# Mutations in a nanobody against a Bacillales PqqD family protein

Target, a PqqD family protein from Bacillales: MKINPYVRTVDEDGEKVLFDTKRGLFYGIDEIGADIWMGIESGLDMDAIFTLMQHKYAGVSRQQLYIDIETFIAELKRSKLIKKR

Starting nanobody, numbered sequentially along the chain: EVQLVESGGGLVQPGGSLRLSCAASGFDDIEGYPIHWVRRAPGKGEELVARIRAGYGVTYYADSVKGRFTISADISKNTAYLQMNSLRVEDTAVYYCARPARPSFTWPGGNDFAHWGQGTLVTVSS

Predicted structure:
Amino acid sequence: MKINPYVRTVDEDGEKVLFDTKRGLFYGIDEIGADIWMGIESGLDMDAIFTLMQHKYAGVSRQQLYIDIETFIAELKRSKLIKKR
Amino acid sequence: EVQLVESGGGLVQPGGSLRLSCAASGFDDIEGYPIHWVRRAPGKGEELVARIRAGYGVTYYADSVKGRFTISADISKNTAYLQMNSLRVEDTAVYYCARPARPSFTWPGGNDFAHWGQGTLVTVSS
């Protein structure tokens, strides 16, 4: 998974604002979404992101965590913030 | 279809405490969703009071309530809570719980909440 080169990020108190400079659109993401985004920025695949987040967020079931990560990545692809492939 | 039901409002003196509950009914699971408490005071607009993402434990509080209010969630009871301590007259409002239609880590704009409770009145008065 790769972030599109026209996307810029700004940190805001543990949250992030993603700016699509090609389309002029802003997306706010919370602390949890920021963790996923940082994993993608670091070149991690979904399984690596899941493993790291499972350790950090032990109060959520594994099934729900996997669904949430998968759903968020699908949203990022649909919004053209990350490349589909 | 998800339904949210608030309870726990009432009349309390300044400095008092109340605990609000937001119970989800049906087969809907609150796990993974951002559950919000929003209040509407007489003659004022909506204010986001607190947010929790159930299971994850990540919270947000408005500056006006930090240190006095605590949001929590019990997934096994499918319920979110707002513990309100050191209540002030300005906390008088109808309190609503709300969530989006889908679990998302983006915060929606002010009109993105798909599910709202009926509201519960909190009155802080001598």
């Amino acid at each position: 998974m790769k972030i599109n080169p026209y996307v810029r990020t700004v940190d805001e108190d543990g949250e992030k604002v993603l700016f699509d400079t090609k389309r002029g659109l802003f997306y706010g993401i919370d602390e949890i979404g920021a963790d996923i985004w940082m994993g993608i920025e670091s070149g991690l695949d979904m399984d690596a992101i899941f493993t790291l987040m499972q350790h950090k967020y032990a109060g959520v079931s594994r099934q729900q965590l996997y669904i949430d990560i998968e759903t968020f990545i699908a949203e990022l692809k649909r919004s053209k913030l990350i490349k589909k492939r | 279809e998800v339904q949210l039901v608030e309870s726990g409002g009432g009349l309390v003196q300044p400095g008092g405490s109340l605990r609000l509950s937001c119970a989800a009914s049906g087969f809907d699971d609150i796990e993974g969703y951002p559950i919000h408490w929003v209040r509407r005071a007489p003659g004022k607009g909506e204010e986001l009071v607190a947010r929790i993402r159930a299971g994850y434990g990540v919270t947000y509080y408005a500056d006006s309530v930090k240190g006095r209010f605590t949001i929590s969630a019990d997934i096994s009871k499918n319920t979110a809570y707002l513990q309100m301590n050191s209540l002030r007259v300005e906390d008088t409002a109808v309190y609503y719980c709300a969530r989006p239609a889908r679990p998302s880590f983006t915060w929606p704009g002010g009109n993105d909440f798909a599910h709202w409770g009926q509201g519960t009145l909190v009155t802080v008065s001598s």

All structures and binding outcomes here are computed predictions, and none has been measured.

## 1. Arg53 to Asn and Ser104 to Arg

In the starting nanobody, CDR2 Arg53 forms a salt bridge with target Asp30 and lies against Ile32, while CDR3 Ser104 hydrogen-bonds to target Glu75. The mutated design ranks lower, so the start remains the parent. No reliable pose emerges, though losing either polar contact could contribute.

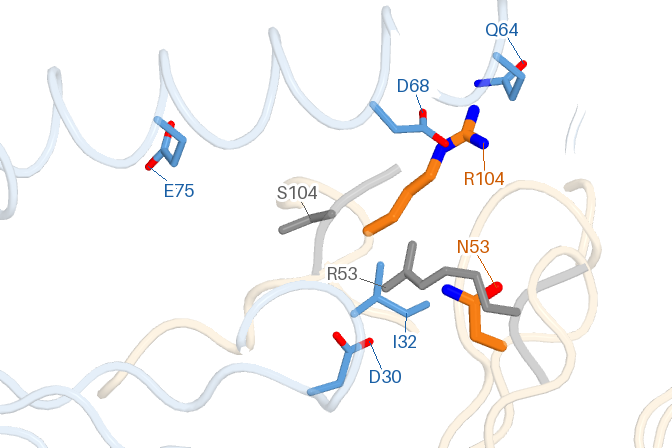
Arg53 to Asn and Ser104 to Arg, with old side chains gray, new ones orange, and target residues including Asp30, Ile32 and Glu75 blue. Each close-up shows one of several predicted models, with close polar atoms joined by dashes; the text follows the consensus of the predictions, so the two can differ.

## 2. Gly32 to Gln and Pro108 to Leu

CDR1 Gly32 grazes target Gln64 and Asp68, and CDR3 Pro108 makes no lasting contact. This design ranks far higher and becomes the parent.

Gln32 only brushes target Gln64, but Leu108 rests on target Tyr27 and forms a backbone hydrogen bond with Gly28. Proline has no amide hydrogen, so replacing it may help the loop pair with this strand, although neither mutation is tested alone. Elsewhere, binder Arg53 gains a salt bridge to target Asp68, and binder Glu31 loses target Val60 and Ser61.

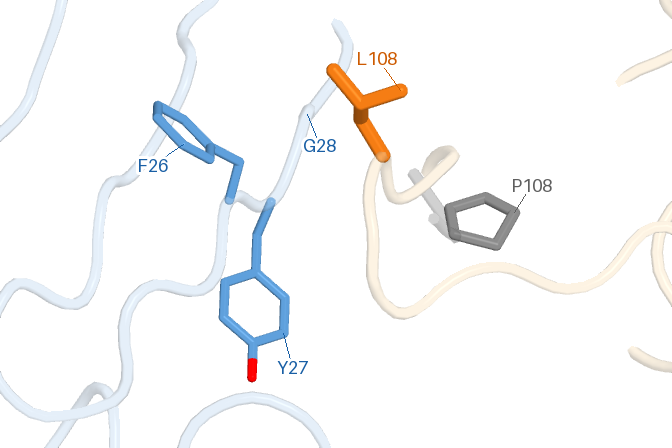
Pro108 to Leu beside target Phe26, Tyr27 and Gly28.

## 3. Tyr56 to Trp and Trp107 to Tyr

CDR2 Tyr56 sits among target Ile32, Tyr57, Val60 and Leu65 and hydrogen-bonds to Asp68. CDR3 Trp107 pairs its backbone with target Gly28. Together the mutations are predicted to weaken binding greatly.

Trp56 adds target Met53 and Ile69, and Tyr107 adds a hydrogen bond to target Glu15, but binder Arg53 loses target Ile32 and Asp68. The larger ring at 56 may crowd its neighbour, yet the contacts offer no clear explanation.

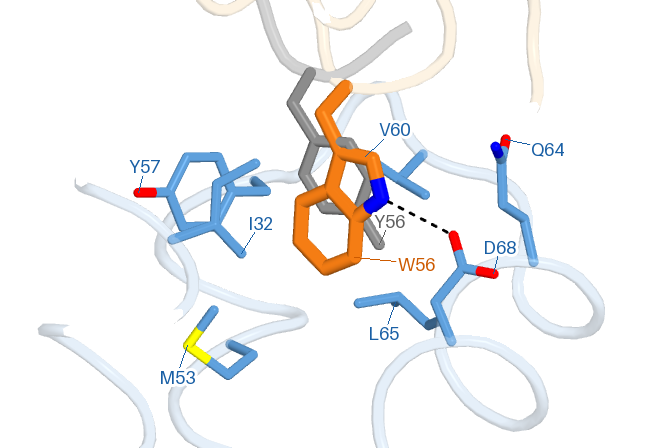
Tyr56 to Trp among target Ile32, Met53, Tyr57 and Asp68.

## 4. Tyr56 to Thr and Ser104 to Val

Binder Tyr56 fills the largely hydrophobic pocket beside target Ile32, while Ser104 only skims target Asp30 and Glu75. The design ranks far below the parent. Its pose is uncertain, but threonine is probably too short to fill the pocket.

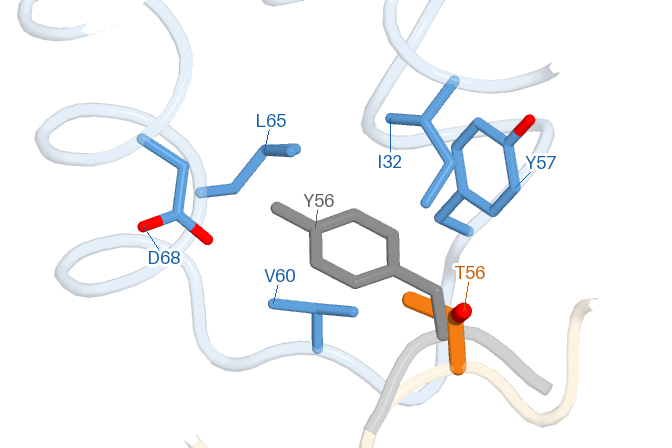
Tyr56 to Thr, overlaid on the parent's pose, near target Ile32, Tyr57 and Asp68.

## 5. Arg53 to Trp and Leu108 to Pro

Binder Arg53 contacts target Ile32 and Asp68, and Leu108 engages target Tyr27 and Gly28. Predicted binding is much weaker after the changes. The design cannot be placed with confidence, plausibly because it gives up both a positive charge near acidic residues and a backbone hydrogen-bond donor.

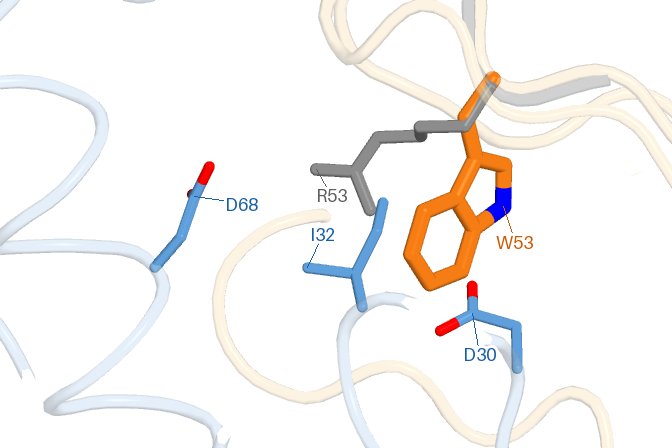
Arg53 to Trp, overlaid on the parent's pose, near target Asp30, Ile32 and Asp68.

## 6. Thr106 to Val and Gly109 to Met

In CDR3, Thr106 lightly touches target Gly28 and Ile29, and Gly109 just reaches target Phe26. The design ranks higher, and both mutations are carried forward.

Val106 nestles among target Tyr27, Ile29, Phe72, Glu75 and Leu76. Met109 covers target Val17 and Phe26 through Gly28, with a backbone hydrogen bond to Phe26. The added nonpolar burial and strand pairing likely outweigh the lost salt bridge between binder Arg53 and target Asp68.

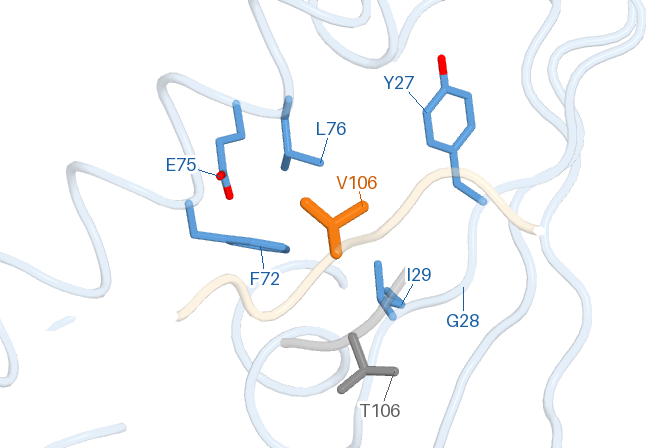
Thr106 to Val among target Tyr27, Ile29, Phe72 and Glu75.

## 7. Pro100 to Arg and Asn111 to Asp

Neither of these CDR3 residues touches the target consistently. Ranking above the parent, this design takes its place. Arg100 and Asp111 also lack stable target contacts, so the interface does not explain the gain; an effect on loop shape is possible.

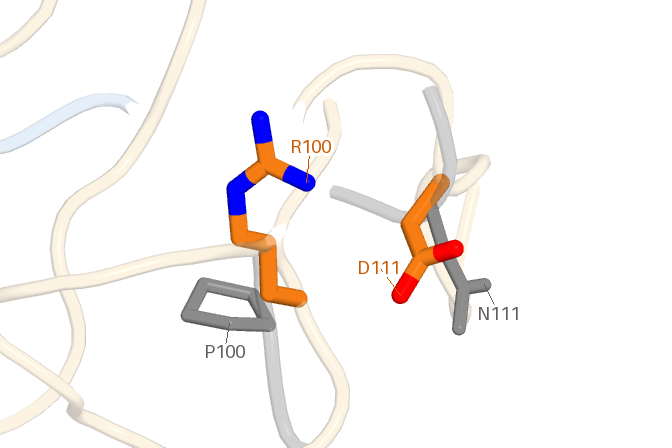
Pro100 to Arg and Asn111 to Asp, with no target residue close enough to draw.

## 8. Phe105 to Ile and Met109 to Asp

CDR3 Phe105 wedges among target Ile32, Gly33, Ile36, Asp68 and Phe72 and pairs its backbone with Asp30. Met109 spans target Val17 and the Phe26 strand. The design ranks far lower.

Ile105 retains only target Ile32, Gly33 and Phe72, and Asp109 only target Phe26. Underfilling the pocket and placing a charge on a nonpolar surface may both be costly.

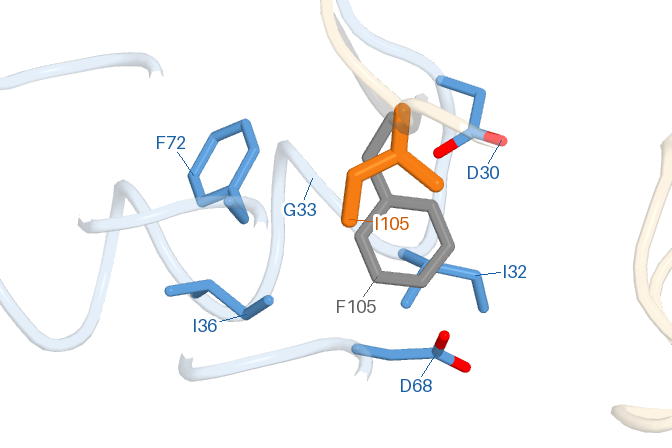
Phe105 to Ile near target Asp30, Ile32, Ile36 and Phe72.

## 9. Tyr56 to His and Phe105 to Val

These two binder rings occupy pockets that share target Ile32 and Asp68. Replacing both is predicted to weaken binding sharply. His56 still hydrogen-bonds to target Asp68 but loses Tyr57 and Leu65, while Val105 loses target Ile36 and Asp68. The surviving hydrogen bonds apparently cannot compensate for reduced packing.

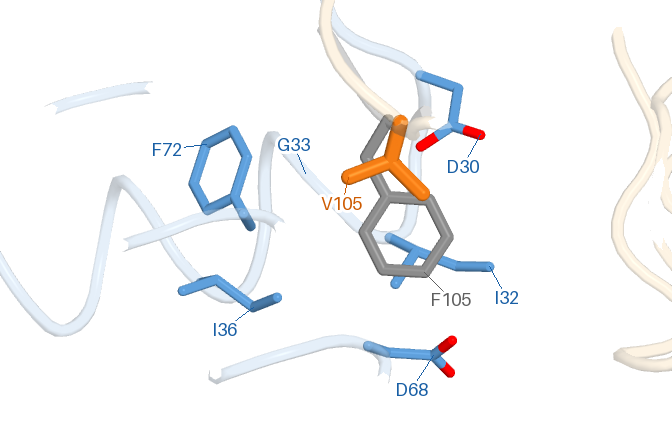
Phe105 to Val near target Ile32, Gly33, Ile36 and Phe72.

## 10. Tyr56 to Trp and Arg102 to Glu

Binder Tyr56 bonds to target Asp68 from its pocket, and CDR3 Arg102 forms a salt bridge with target Glu75, close to Arg78. This pair ranks far beneath the parent.

Trp56 again reaches target Met53, Glu102 makes no stable contact, and binder Phe105 loses target Gly33 and Ile36. Repulsion from target Glu75, disturbance of the neighbouring pocket, or both may be responsible.

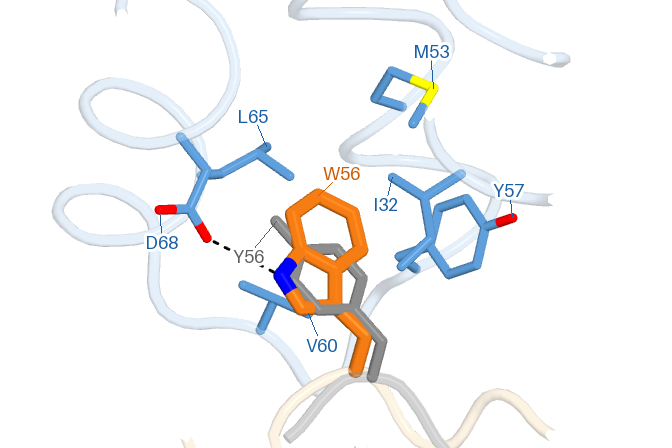
Tyr56 to Trp beside target Met53, Tyr57, Leu65 and Asp68.

## 11. Tyr56 to Asn and Phe105 to Leu

Within their pockets, binder Tyr56 reaches target Tyr57 and Leu65, and Phe105 reaches target Gly33 and Ile36. The result is a much lower rank. Asn56 and Leu105 lose those contacts while keeping their hydrogen bonds, again suggesting that pocket filling matters. The binder also loses salt bridges to target Glu15 and Asp30, though it gains one to Asp68.

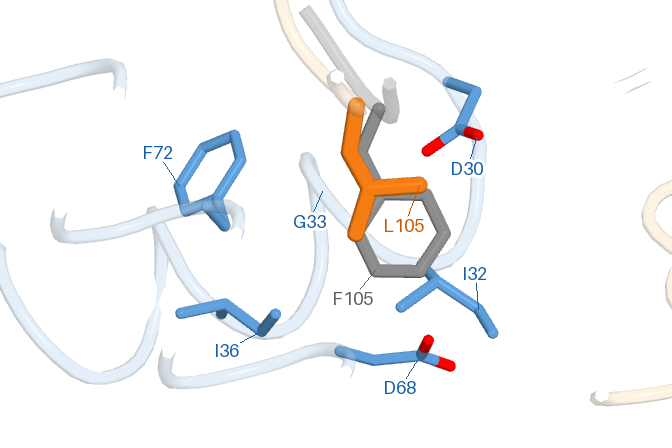
Phe105 to Leu near target Gly33, Ile36, Asp68 and Phe72.

## 12. Val58 to Leu and Ser104 to Gly

CDR2 Val58 lies against target Glu31 and Ile32, and Ser104 hydrogen-bonds to target Glu75. Modelled binding weakens greatly.

Leu58 adds target Tyr57, but Gly104 hardly reaches target Glu75, which now bonds to the binder backbone and loses its salt bridge with Arg102. Binder Phe105 stops packing against target Asp30 and Gly33. Glycine's flexibility or leucine's bulk may shift the loop's seating.

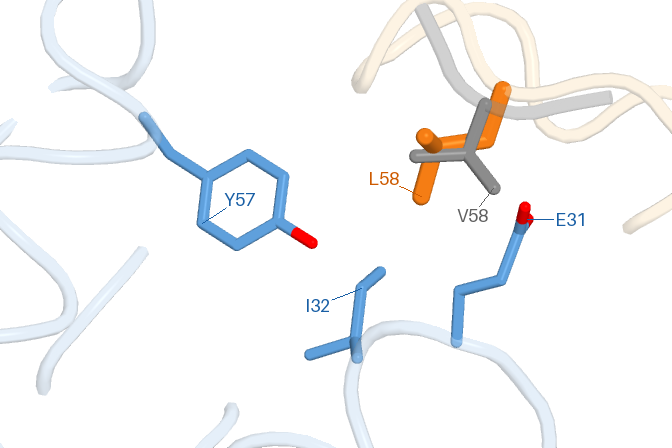
Val58 to Leu beside target Glu31, Ile32 and Tyr57.

## 13. Arg53 to Phe and Arg102 to Ser

These binder arginines form salt bridges with target Asp30 and Glu75, respectively. Without them, the design ranks far lower. Phe53 touches target Ile32 and Ser102 has no steady partner, so one nonpolar contact seems a poor exchange for charge pairing on this acidic surface.

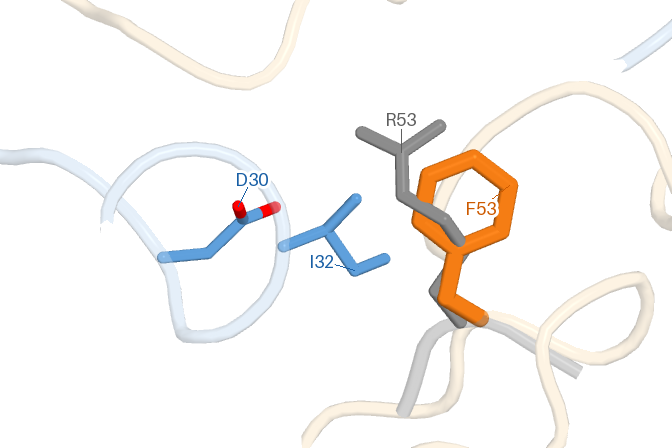
Arg53 to Phe beside target Asp30 and Ile32.

## 14. Tyr56 to Trp and Trp107 to Tyr

The mutations of design 3 recur in the current parent, where Tyr56 holds the same pocket and Trp107 lies along target Gly28, Ile29 and Asp30. They are again predicted to weaken binding greatly. Trp56 adds target Met53, while Tyr107 keeps only target Gly28. Reduced strand coverage or an overfilled pocket could account for the drop.

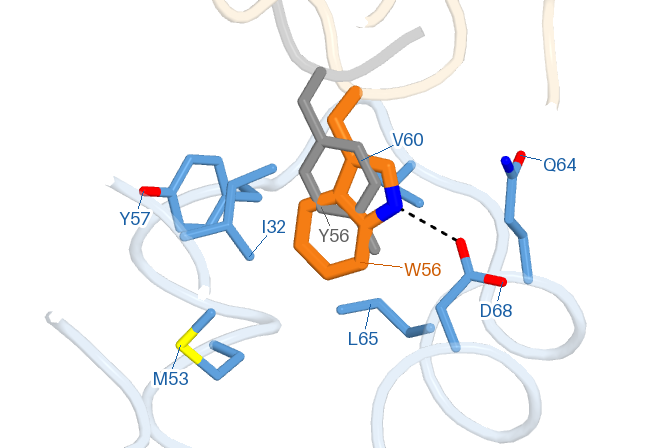
Tyr56 to Trp among target Met53, Val60, Gln64 and Asp68.

## 15. Arg51 to Leu and Leu108 to Val

CDR2 Arg51 forms a salt bridge with target Glu15, and Leu108 contacts target Leu25 and Tyr27. The design falls far below the parent in rank.

Leu51 merely grazes target Asp30, Val108 loses target Leu25, and binder Phe105 loses its backbone bond to target Asp30. The missing charge and shorter reach may together loosen the interface.

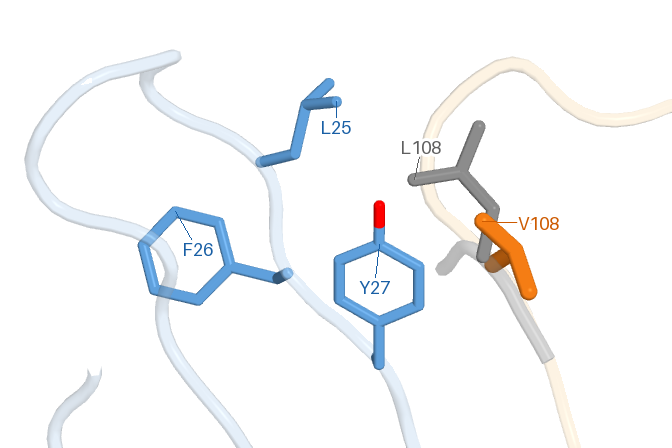
Leu108 to Val beside target Leu25, Phe26 and Tyr27.

## 16. Tyr56 to Phe and Val58 to Met

Binder Tyr56 hydrogen-bonds to target Asp68, and Val58 rests on target Glu31 and Ile32. Binding is predicted to be far weaker, and no dependable pose results. Phenylalanine lacks the hydroxyl for that bond and methionine may fit poorly, but their effects cannot be separated.

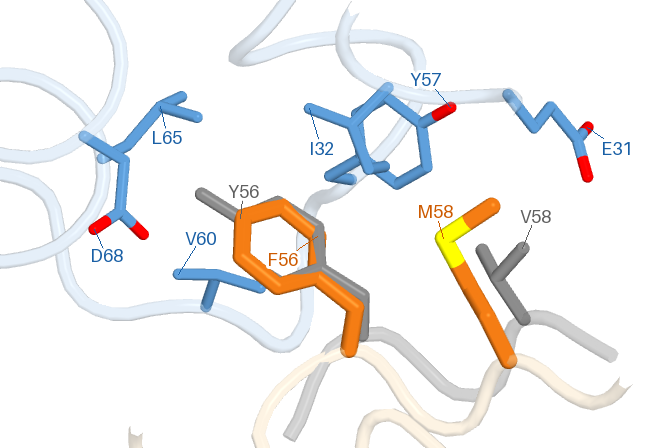
Tyr56 to Phe and Val58 to Met near target Glu31, Ile32, Tyr57 and Asp68.

## Final design and target preferences

Design 7 is the best overall, ranking far above the start with a confidently predicted interface. It carries Gly32 to Gln, Pro100 to Arg, Thr106 to Val, Pro108 to Leu, Gly109 to Met and Asn111 to Asp.

Final sequence: EVQLVESGGGLVQPGGSLRLSCAASGFDDIEQYPIHWVRRAPGKGEELVARIRAGYGVTYYADSVKGRFTISADISKNTAYLQMNSLRVEDTAVYYCARRARPSFVWLMGDDFAHWGQGTLVTVSS

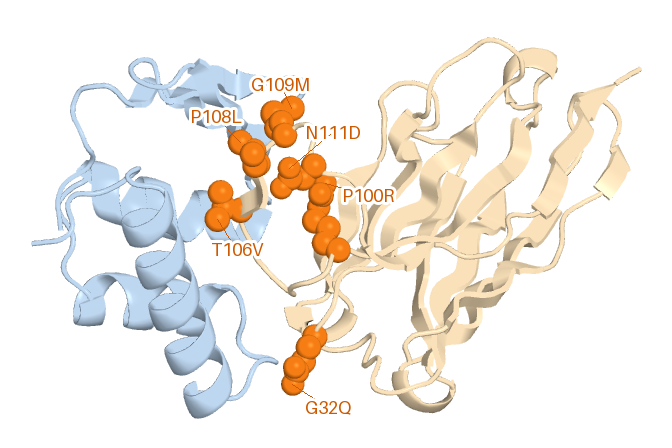
The final complex, with the target pale blue, the binder pale orange and side chains that differ from the start as orange spheres.

Because mutations come in pairs, preferences at single positions are inferred. The predictions favor two aromatic anchors beside target Ile32: binder Tyr56, which also hydrogen-bonds to target Asp68, and binder Phe105, which reaches target Ile36 and Phe72. They also favor a hydrophobic CDR3 stretch of Val106, Trp107, Leu108 and Met109 that covers the target strand around Tyr27 and pairs with its backbone.

Around this core, the predictions favor binder arginines at 51, 53 and 102, facing target Glu15, Asp30 and Glu75, along with a compact Val58 and a hydrogen-bonding Ser104. They disfavor designs that shrink either anchor, enlarge position 56 to tryptophan, remove those positive charges, or put proline at 108 or aspartate at 109.